# Tuning a nanobody against a Nocardia thioesterase

The target is a PaaI family thioesterase from Nocardia: METVDEQQERRRRWFREHWERNVAFNAFAGLVIDQWDDMAVAMRLPYRKELSAHDGIFHGGVVAAVIDTCASGAVMAGHDFVKGSRLTTISLSVQYFSVAPGEDLRAVGTCLRRGRSVHFAEARIYGWESGKLVASGQVAVNIAGERPGLEPITATDSSAGSRFR

The starting nanobody is: QVQLQESGGGLVQPGGSLRLSCSASGSIANIDIIGWYRQALGKQRELVANILLGISTIYIDSVKGRFTISRDNAKNMVYLQMNSLKPEDTAVYFCNANVVTLGSGFKEYDYWGQGTQVTVSS

Predicted structure:
């Protein structure tokens, strides 16, 4: 029988794999997670022509999608799953600063504020080699309810005879 | 304005270790990206490792597990510990800092040291 802490850790590992392999856009785009913890989520997006707007330049919509998934991932990577597991994006804002032609992208997301059900995070996108700041953005997400296929955290998942409270 | 000075290069046998240091003339606590590039003779300068926002590090694949980047904000120092050195690591190593300001407009500044030679040969 898993403790509450073991249940939390299992969900954190599950969501890391889910973000990389089972979110359809992330898998299609070829996103690679380099870091997934309560400090940050870091991702690499390899350049592909199919993700571009013009030769060597990622489509602005793709950049926005990376900000969304990286920032919301930063919420999930350190999330308290007692509060639920079904995440939806409420809002996304993006500021574009420059381009990094011919480069893979590096994204780093951090959680700004954790609420009861609404959480806030940001992400910044850089050129992988150059370190040029391409874009930054902020998201608000809602986490409530349970994602299909996951059970709620149970406070009584300790072994029989454990002290309650 | 940031000025960067590398030290710690030298000649070492394969399998040996070196520690590179980068001294900065100003606080590195607010530098967006600080790290190391290298340039081998006849080749383009390539990323080796850097620290983004003090929270995320990356390494190129050929140095993962062998090199460790770190920083000391109080001393304004960045280090590259290089272990298990190979002849392919022979290059001039450059410290690099990227600073972004968003005050009265977006500005990005790129600072380079003069480089320190690392030579790995039997």
């Amino acid at each position: 029988m898993e403790t509450v802490d073991e249940q939390q850790e299992r969900r954190r590992r599950w969501f890391r794999e889910h973000w990389e392999r089972n979110v359809a856009f992330n898998a299609f785009a070829g996103l690679v997670i380099d870091q997934w913890d309560d400090m940050a989520v870091a991702m690499r997006l390899p350049y592909r022509k199919e993700l571009s707007a013009h030769d060597g330049i990622f489509h602005g919509g793709v950049v926005a999608a990376v900000i969304d998934t990286c920032a919301s991932g930063a919420v999930m990577a350190g999330h308290d799953f007692v509060k639920g597991s079904r995440l939806t994006t409420i809002s996304l804002s993006v500021q574009y600063f420059s381009v990094a032609p011919g480069e893979d992208l590096r994204a780093v997301g951090t959680c700004l504020r954790r609420g009861r059900s609404v959480h806030f995070a940001e992400a910044r996108i850089y050129g992988w080699e150059s370190g040029k700041l391409v874009a930054s953005g902020q998201v608000a997400v809602n986490i409530a309810g349970e994602r299909p296929g996951l059970e709620p955290i149970t406070a009584t998942d300790s072994s029989a005879g454990s002290r309650f409270r | 304005q940031v000025q960067l000075q590398e030290s710690g290069g030298g000649l070492v046998q394969p399998g040996g270790s070196l520690r590179l240091s980068c001294s900065a003339s100003g606080s590195i606590a607010n530098i967006d990206i600080i790290g190391w590039y290298r340039q081998a003779l006849g080749k383009q300068r390539e990323l080796v490792a850097n620290i983004l926002l003090g929270i995320s590090t990356i390494y190129i694949d050929s140095v993962k597990g062998r090199f460790t980047i770190s920083r000391d904000n109080a001393k304004n120092m960045v280090y590259l510990q290089m272990n298990s050195l190979k002849p392919e690591d022979t290059a001039v190593y450059f410290c690099n800092a990227n600073v972004v300001t968003l005050g009265s407009g977006f500005k990005e500044y790129d600072y380079w040291g003069q480089g320190t030679q690392v030579t790995v040969s039997s």

The site spans target strands bearing Arg106, Val108, Arg124 and Tyr126, along with loops bearing Phe97 and the stretch from Trp128 to Leu133. Residues are numbered sequentially along each chain, not by an antibody convention. All structures and binding changes here come from a prediction model, not from measurements. Each trial modifies the best design so far, called the parent sequence.

## L102T

What would you expect L102T to do to binding? Probably nothing: predicted strength holds. In the binder's CDR3, Leu102 rests against the target's Phe97, while the smaller, polar threonine finds no lasting partner. That contact seems to contribute little, and leucine stays.

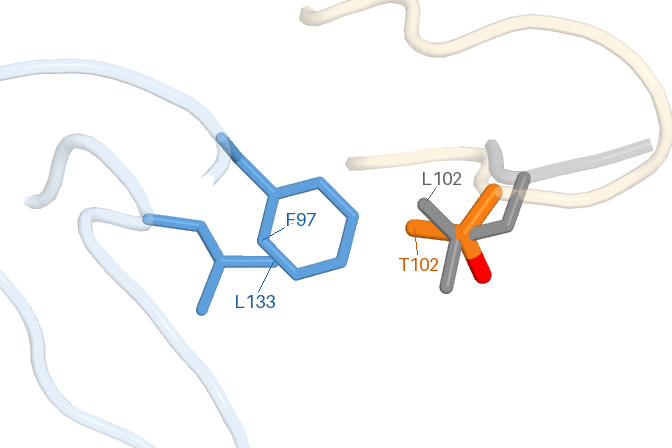
L102T near target Phe97 and Leu133, with the old side chain gray, the new one orange and target residues blue. These views use one predicted model apiece and draw its polar contacts as dashes; the text follows the consensus of the predictions, so the two can differ.

## L102W

Does L102W bind better or worse than the parent sequence? Better, the model predicts. Tryptophan offers a broad aromatic surface, yet it too gives up the contact with target Phe97 without a steady replacement, so the contacts leave the gain unexplained. Trp102 is carried forward.

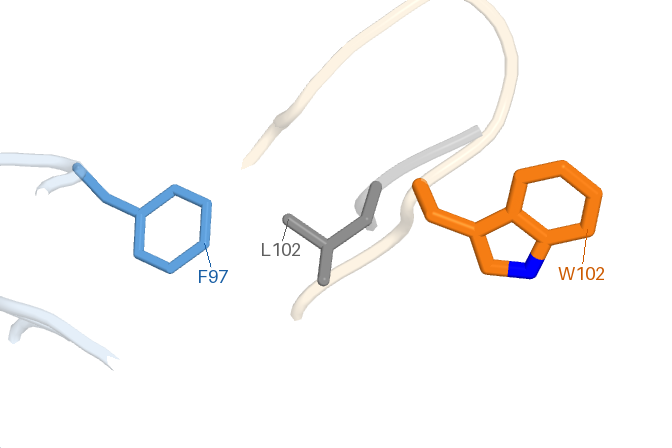
L102W beside target Phe97.

## S56F

Does S56F improve or worsen binding? It greatly worsens the prediction, and the model cannot place the binder reliably. Ser56 in CDR2 hydrogen bonds to target Arg106 through both backbone and side chain, and lies against Val108. Phenylalanine lacks the hydroxyl and is probably too bulky here. Serine stays.

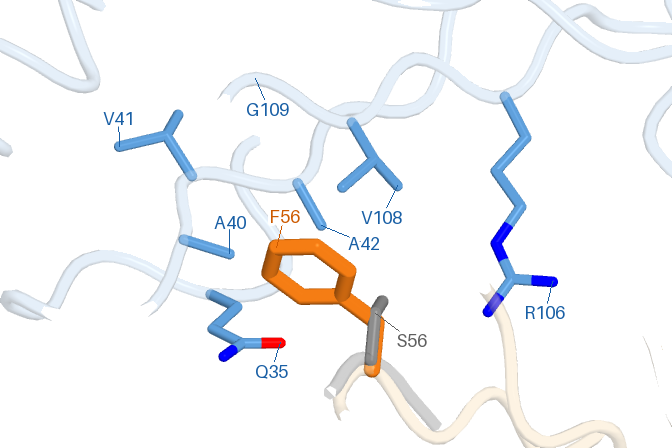
S56F overlaid on the earlier design's pose, near target Gln35, Arg106 and Val108.

## T57I

What happens if we introduce T57I? Predicted binding stays put. Thr57 in CDR2 only grazes target Gln35 and Arg106, and isoleucine only grazes Arg106, so the hydroxyl appears dispensable. The parent sequence is unchanged.

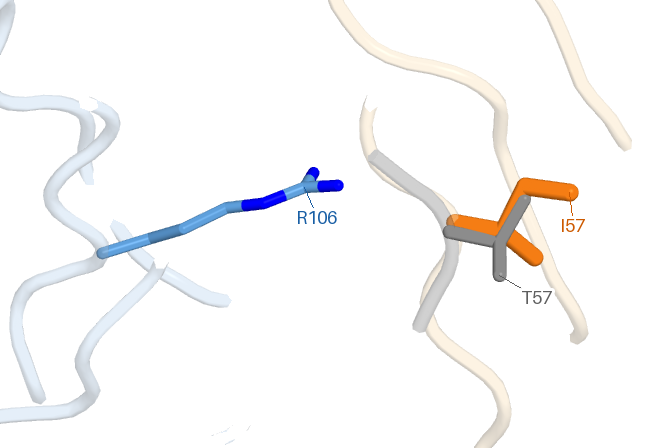
T57I beside target Arg106.

## N98K

Does N98K raise binding? It does, by a large predicted margin. Asn98 in CDR3 merely brushes target Gly131, whereas lysine lies along Ser130 and Gly131 and hydrogen bonds to the Ser130 backbone. Its length probably lets the amine reach a carbonyl that asparagine cannot. Although the binder's Glu108 stops packing against target Lys132, Lys98 is kept.

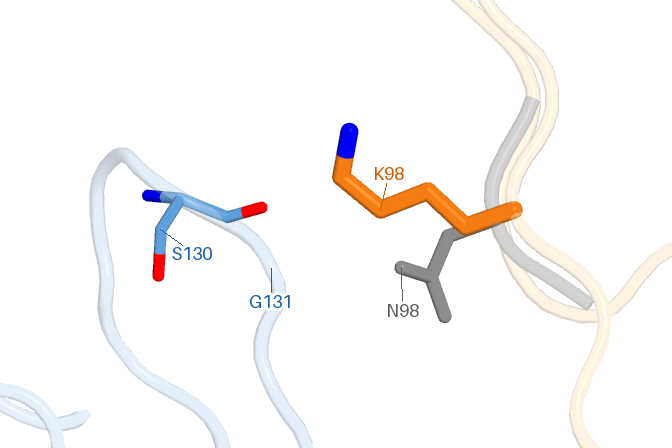
N98K with target Ser130 and Gly131.

## I58Y and V100F

Would I58Y with V100F be preferred over the parent sequence? No, the parent is predicted to bind better. In CDR2, Ile58 packs against target Arg106 and Trp128; tyrosine keeps only Trp128, adding a hydrogen bond to it. In CDR3, Val100 skims target Leu133, while phenylalanine presses against both Leu133 and Tyr126.

Meanwhile, the binder's Glu108 loses its hydrogen bond to the Leu133 backbone. The larger rings may disturb the fit, but neither can be blamed alone, and both are dropped.

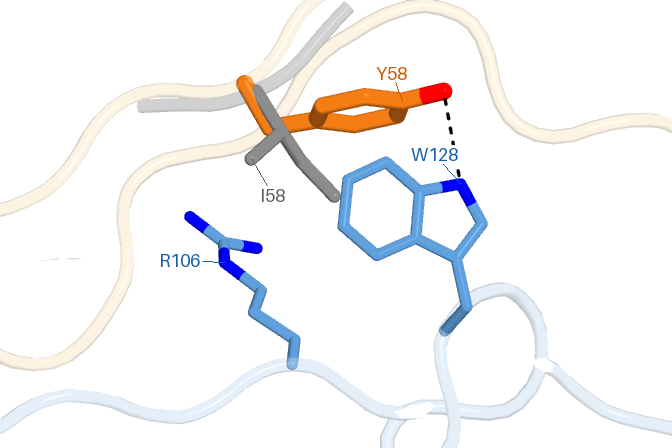
I58Y with target Arg106 and Trp128.

## L52H and S56M

What would you expect from L52H with S56M? Much weaker predicted binding, with no dependable binding mode. Leu52 in CDR2 sits against target Arg106, Val108 and Tyr126, a largely nonpolar surface that may suit histidine poorly. Methionine, like phenylalanine before it, replaces the Ser56 hydroxyl with bulk. Either substitution could be responsible, and neither is kept.

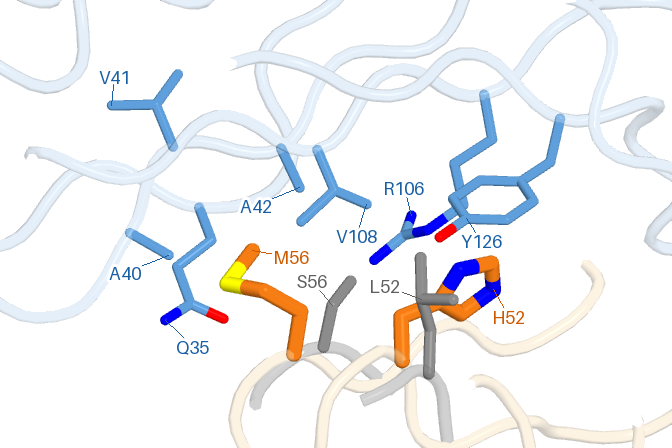
L52H and S56M near target Gln35, Arg106, Val108 and Tyr126.

## K98R, T101S, W102L and F106L

With K98R, T101S, W102L and F106L combined in CDR3, does the nanobody hold the target more tightly or more loosely than the parent sequence? More loosely, the model predicts. Arg98 hydrogen bonds to the backbones of target Ser130 and Gly131, with its packing shifted toward Lys132. Position 101 has no stable contact either way. Trp102 now touches target Phe97 and Leu133, as does its leucine replacement, while Leu106 keeps Phe97 but loses Leu133, which the binder's Val100 picks up.

Undoing the favorable tryptophan may contribute, but the effects cannot be separated. The parent sequence stands.

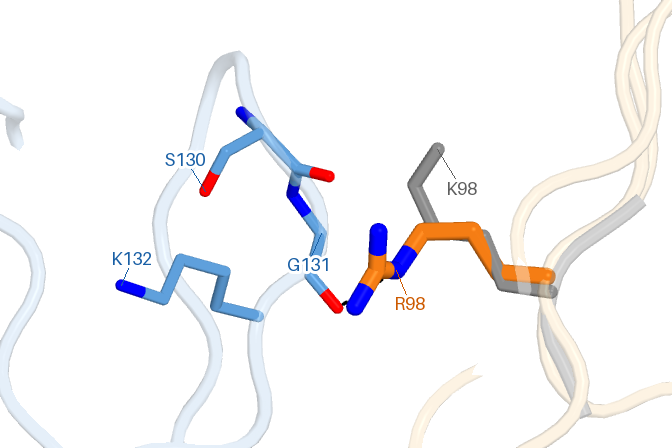
K98R with target Ser130, Gly131 and Lys132.

## L52F and I58L

Do L52F and I58L together improve or worsen binding? They improve it in the model. Both keep their target partners: Arg106, Val108 and Tyr126 for position 52, and Arg106 and Trp128 for position 58.

The surrounding CDR2 contacts shift, however. Leu53 gains packing against target Arg124, Ser56 hydrogen bonds to target Gln35, and the Thr57 backbone bonds to Arg106, which loses its bonds to Asn50 and the Ser56 backbone. The new shapes may seat the loop more snugly, and both are carried forward.

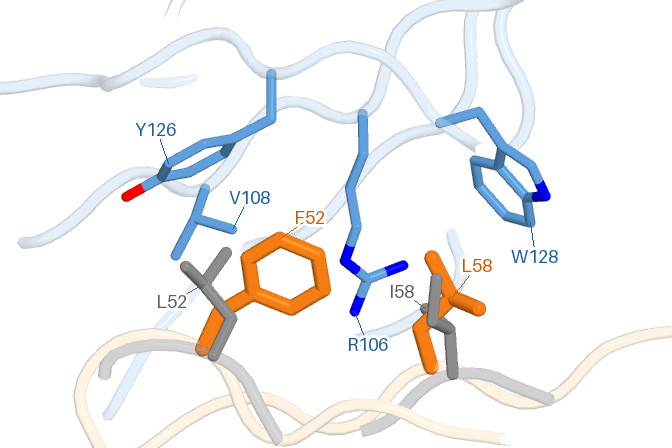
L52F and I58L with target Arg106, Val108, Tyr126 and Trp128.

## L58I and K107E

What happens with L58I and K107E? Predicted binding decreases. Isoleucine touches the same target Arg106 and Trp128 as leucine, and CDR3 position 107 has no persistent contact with either charge. Altered branching or the charge reversal could matter, but the contacts do not say which. Both are dropped.

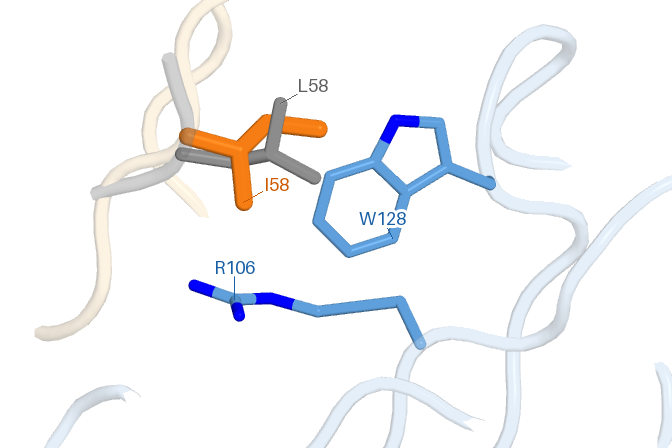
L58I with target Arg106 and Trp128.

## F106V

Does F106V raise binding? It doesn't; the prediction is flat. The binder's Phe106 covers target Phe97 and Leu133, whereas valine reaches only Phe97. The binder's Glu108 shifts its packing from Lys132 to Leu133, perhaps compensating. Phenylalanine stays, though its ring seems unnecessary.

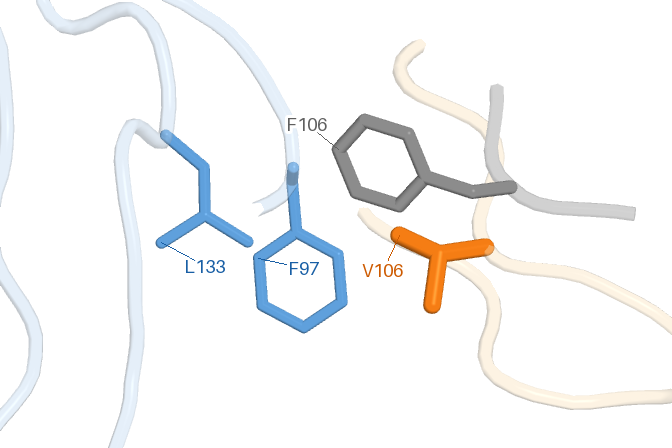
F106V near target Phe97 and Leu133.

## L58E

Would L58E be preferred over the parent sequence? No, the parent is predicted to bind far better. Glutamate still lies against target Arg106 and Trp128 and even forms a salt bridge with the arginine, while the binder's Glu108 loses its packing on Lys132. Stripping water from a carboxylate beside Trp128 probably costs more than the salt bridge returns. Leucine stays.

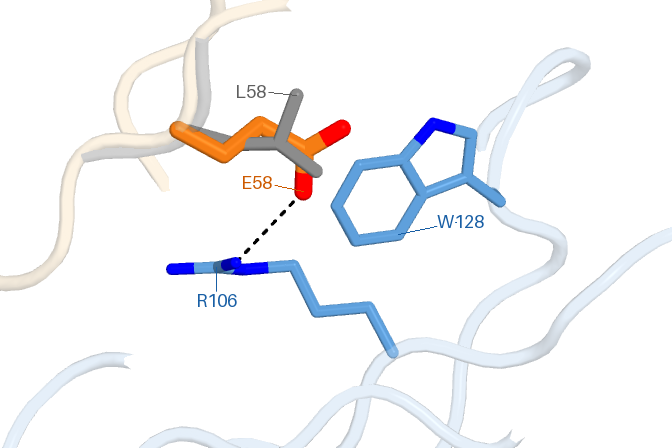
L58E with target Arg106 and Trp128.

## L53M, I55S, Y59S and K98N

What would you expect from L53M, I55S, Y59S and K98N together? A steep fall in predicted binding, with the binder's position left uncertain. In the parent's CDR2, Leu53 touches target Arg124, Ile55 packs against Ala40 and bonds to Gln35 through its backbone, and Tyr59 has no regular partner.

Serine shrinks the nonpolar surface at 55, and asparagine undoes the lysine that reaches target Ser130. That reversal is a plausible cause, though it is not isolated here. None is kept.

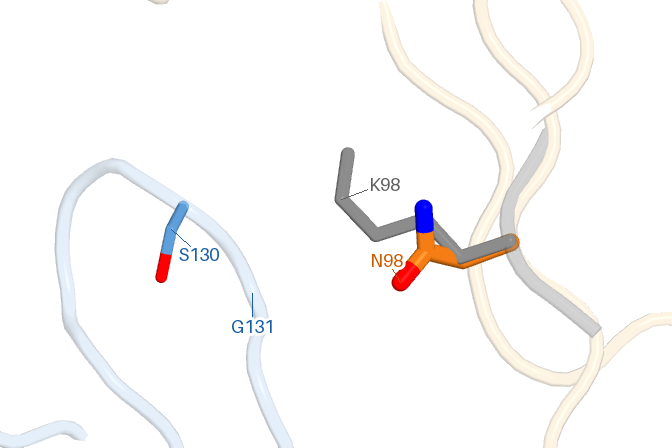
K98N overlaid on the earlier design's pose, near target Ser130 and Gly131.

## F52L

Does F52L bind better or worse than the parent sequence? Worse, the model predicts. Leucine still touches target Arg106, Val108 and Tyr126, but CDR2 returns toward its earlier arrangement. Asn50 and the Ser56 backbone regain their bonds to Arg106, and Ile55 touches Val108. The bonds from Ser56 to Gln35 and from the Thr57 backbone to Arg106 disappear.

This single reversal shows that Phe52 itself contributes, probably by filling the patch more fully and setting the loop's position. It stays.

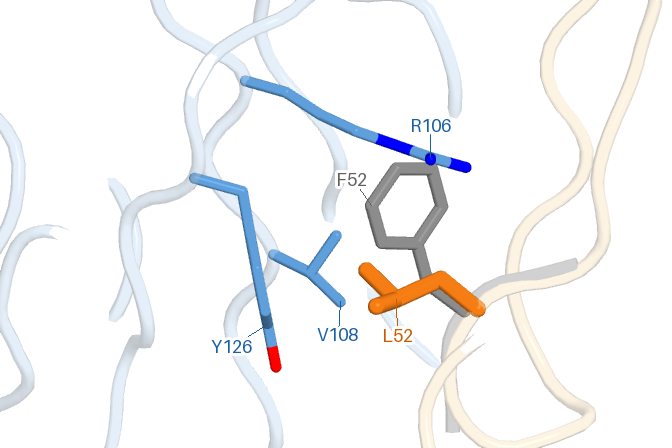
F52L with target Arg106, Val108 and Tyr126.

## V100T

Does V100T improve or worsen binding? Neither; it looks neutral in the model. The two side chains are similar in shape, and neither holds a contact with the target here, so the added hydroxyl probably has little to do. Valine remains.

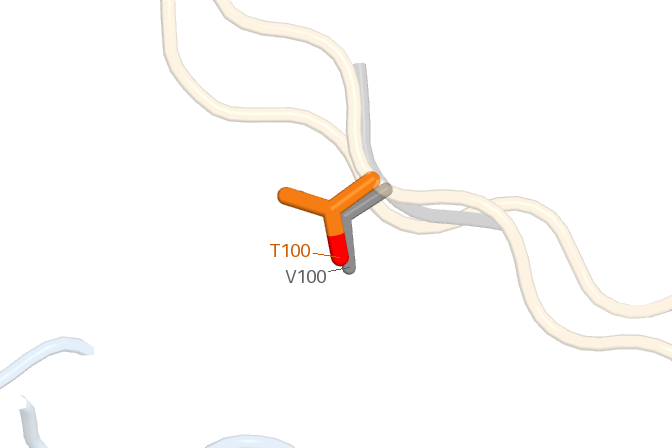
V100T, with no target residue close enough to be drawn.

## T57M

What happens if we introduce T57M? Predicted binding stays put. Binder position 57 hydrogen bonds to target Arg106 through its backbone, which methionine supplies just as threonine does. The parent sequence is unchanged.

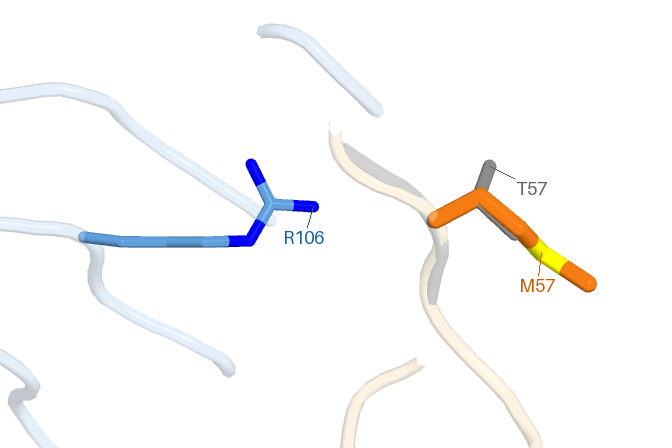
T57M beside target Arg106.

## F106M

Does F106M raise binding? No, predicted binding is level. Like valine, methionine keeps the contact with target Phe97 and gives up Leu133. Various nonpolar side chains seem adequate here, and the substitution is not adopted.

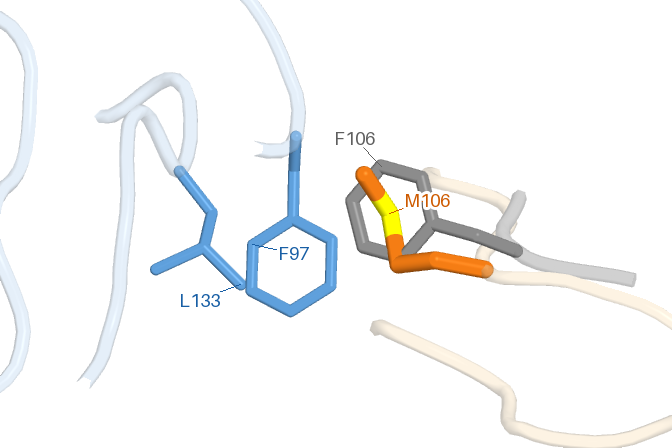
F106M near target Phe97 and Leu133.

## A29S, T57I, F106V and E108Q

Would A29S, T57I, F106V and E108Q together be preferred over the parent sequence? Yes, the variant is predicted to bind better. CDR1 position 29 stays out of steady contact, Ile57 preserves the backbone bond to target Arg106, and Val106 keeps only target Phe97. In CDR3, Gln108 retains glutamate's contacts with target Lys132 and the Leu133 backbone, adding a bond to the Gly131 backbone and packing against Leu133. Elsewhere, the binder's Tyr37 bonds to the target's Ser130 backbone, and Trp102 reaches Arg124.

Glutamine can donate hydrogen bonds as well as accept them, and T57I and F106V were each neutral earlier. E108Q is therefore a plausible contributor, though never tested alone. All four are kept.

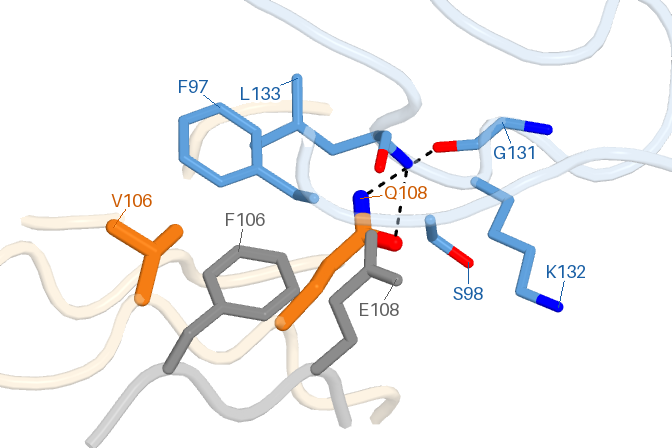
E108Q and F106V with target Phe97, Gly131, Lys132 and Leu133.

## The resulting design

This variant is the overall best, with a confidently modelled interface and far better predicted binding than the start: QVQLQESGGGLVQPGGSLRLSCSASGSISNIDIIGWYRQALGKQRELVANIFLGISILYIDSVKGRFTISRDNAKNMVYLQMNSLKPEDTAVYFCNAKVVTWGSGVKQYDYWGQGTQVTVSS

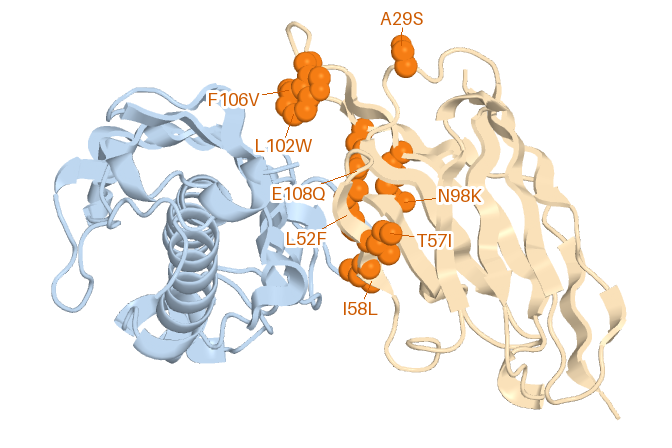
The whole complex, with the target pale blue, the binder pale orange and side chains that differ from the start as orange spheres.

## What this target wants

Along the target's Glu129 to Leu133 loop, the predictions favor side chains that hydrogen bond to backbone. Lysine at binder position 98 gives the clearest gain, accompanied by Tyr37 and Gln108. Nearby, they favor tryptophan at 102, which ends up against target Phe97, Arg124 and Leu133.

Around target Arg106, Val108, Tyr126 and Trp128, they favor phenylalanine at binder position 52, a small serine at 56 and a nonpolar residue such as leucine at 58. The binder's Asp32 forms a salt bridge with target Arg124 in both the starting and final designs, but was never varied.

Binder position 57 accepts varied side chains, 100 takes valine or threonine, and 106 tolerates smaller nonpolar residues. The predictions argue against bulk at 56 and against glutamate at 58, even when it pairs with the target's arginine.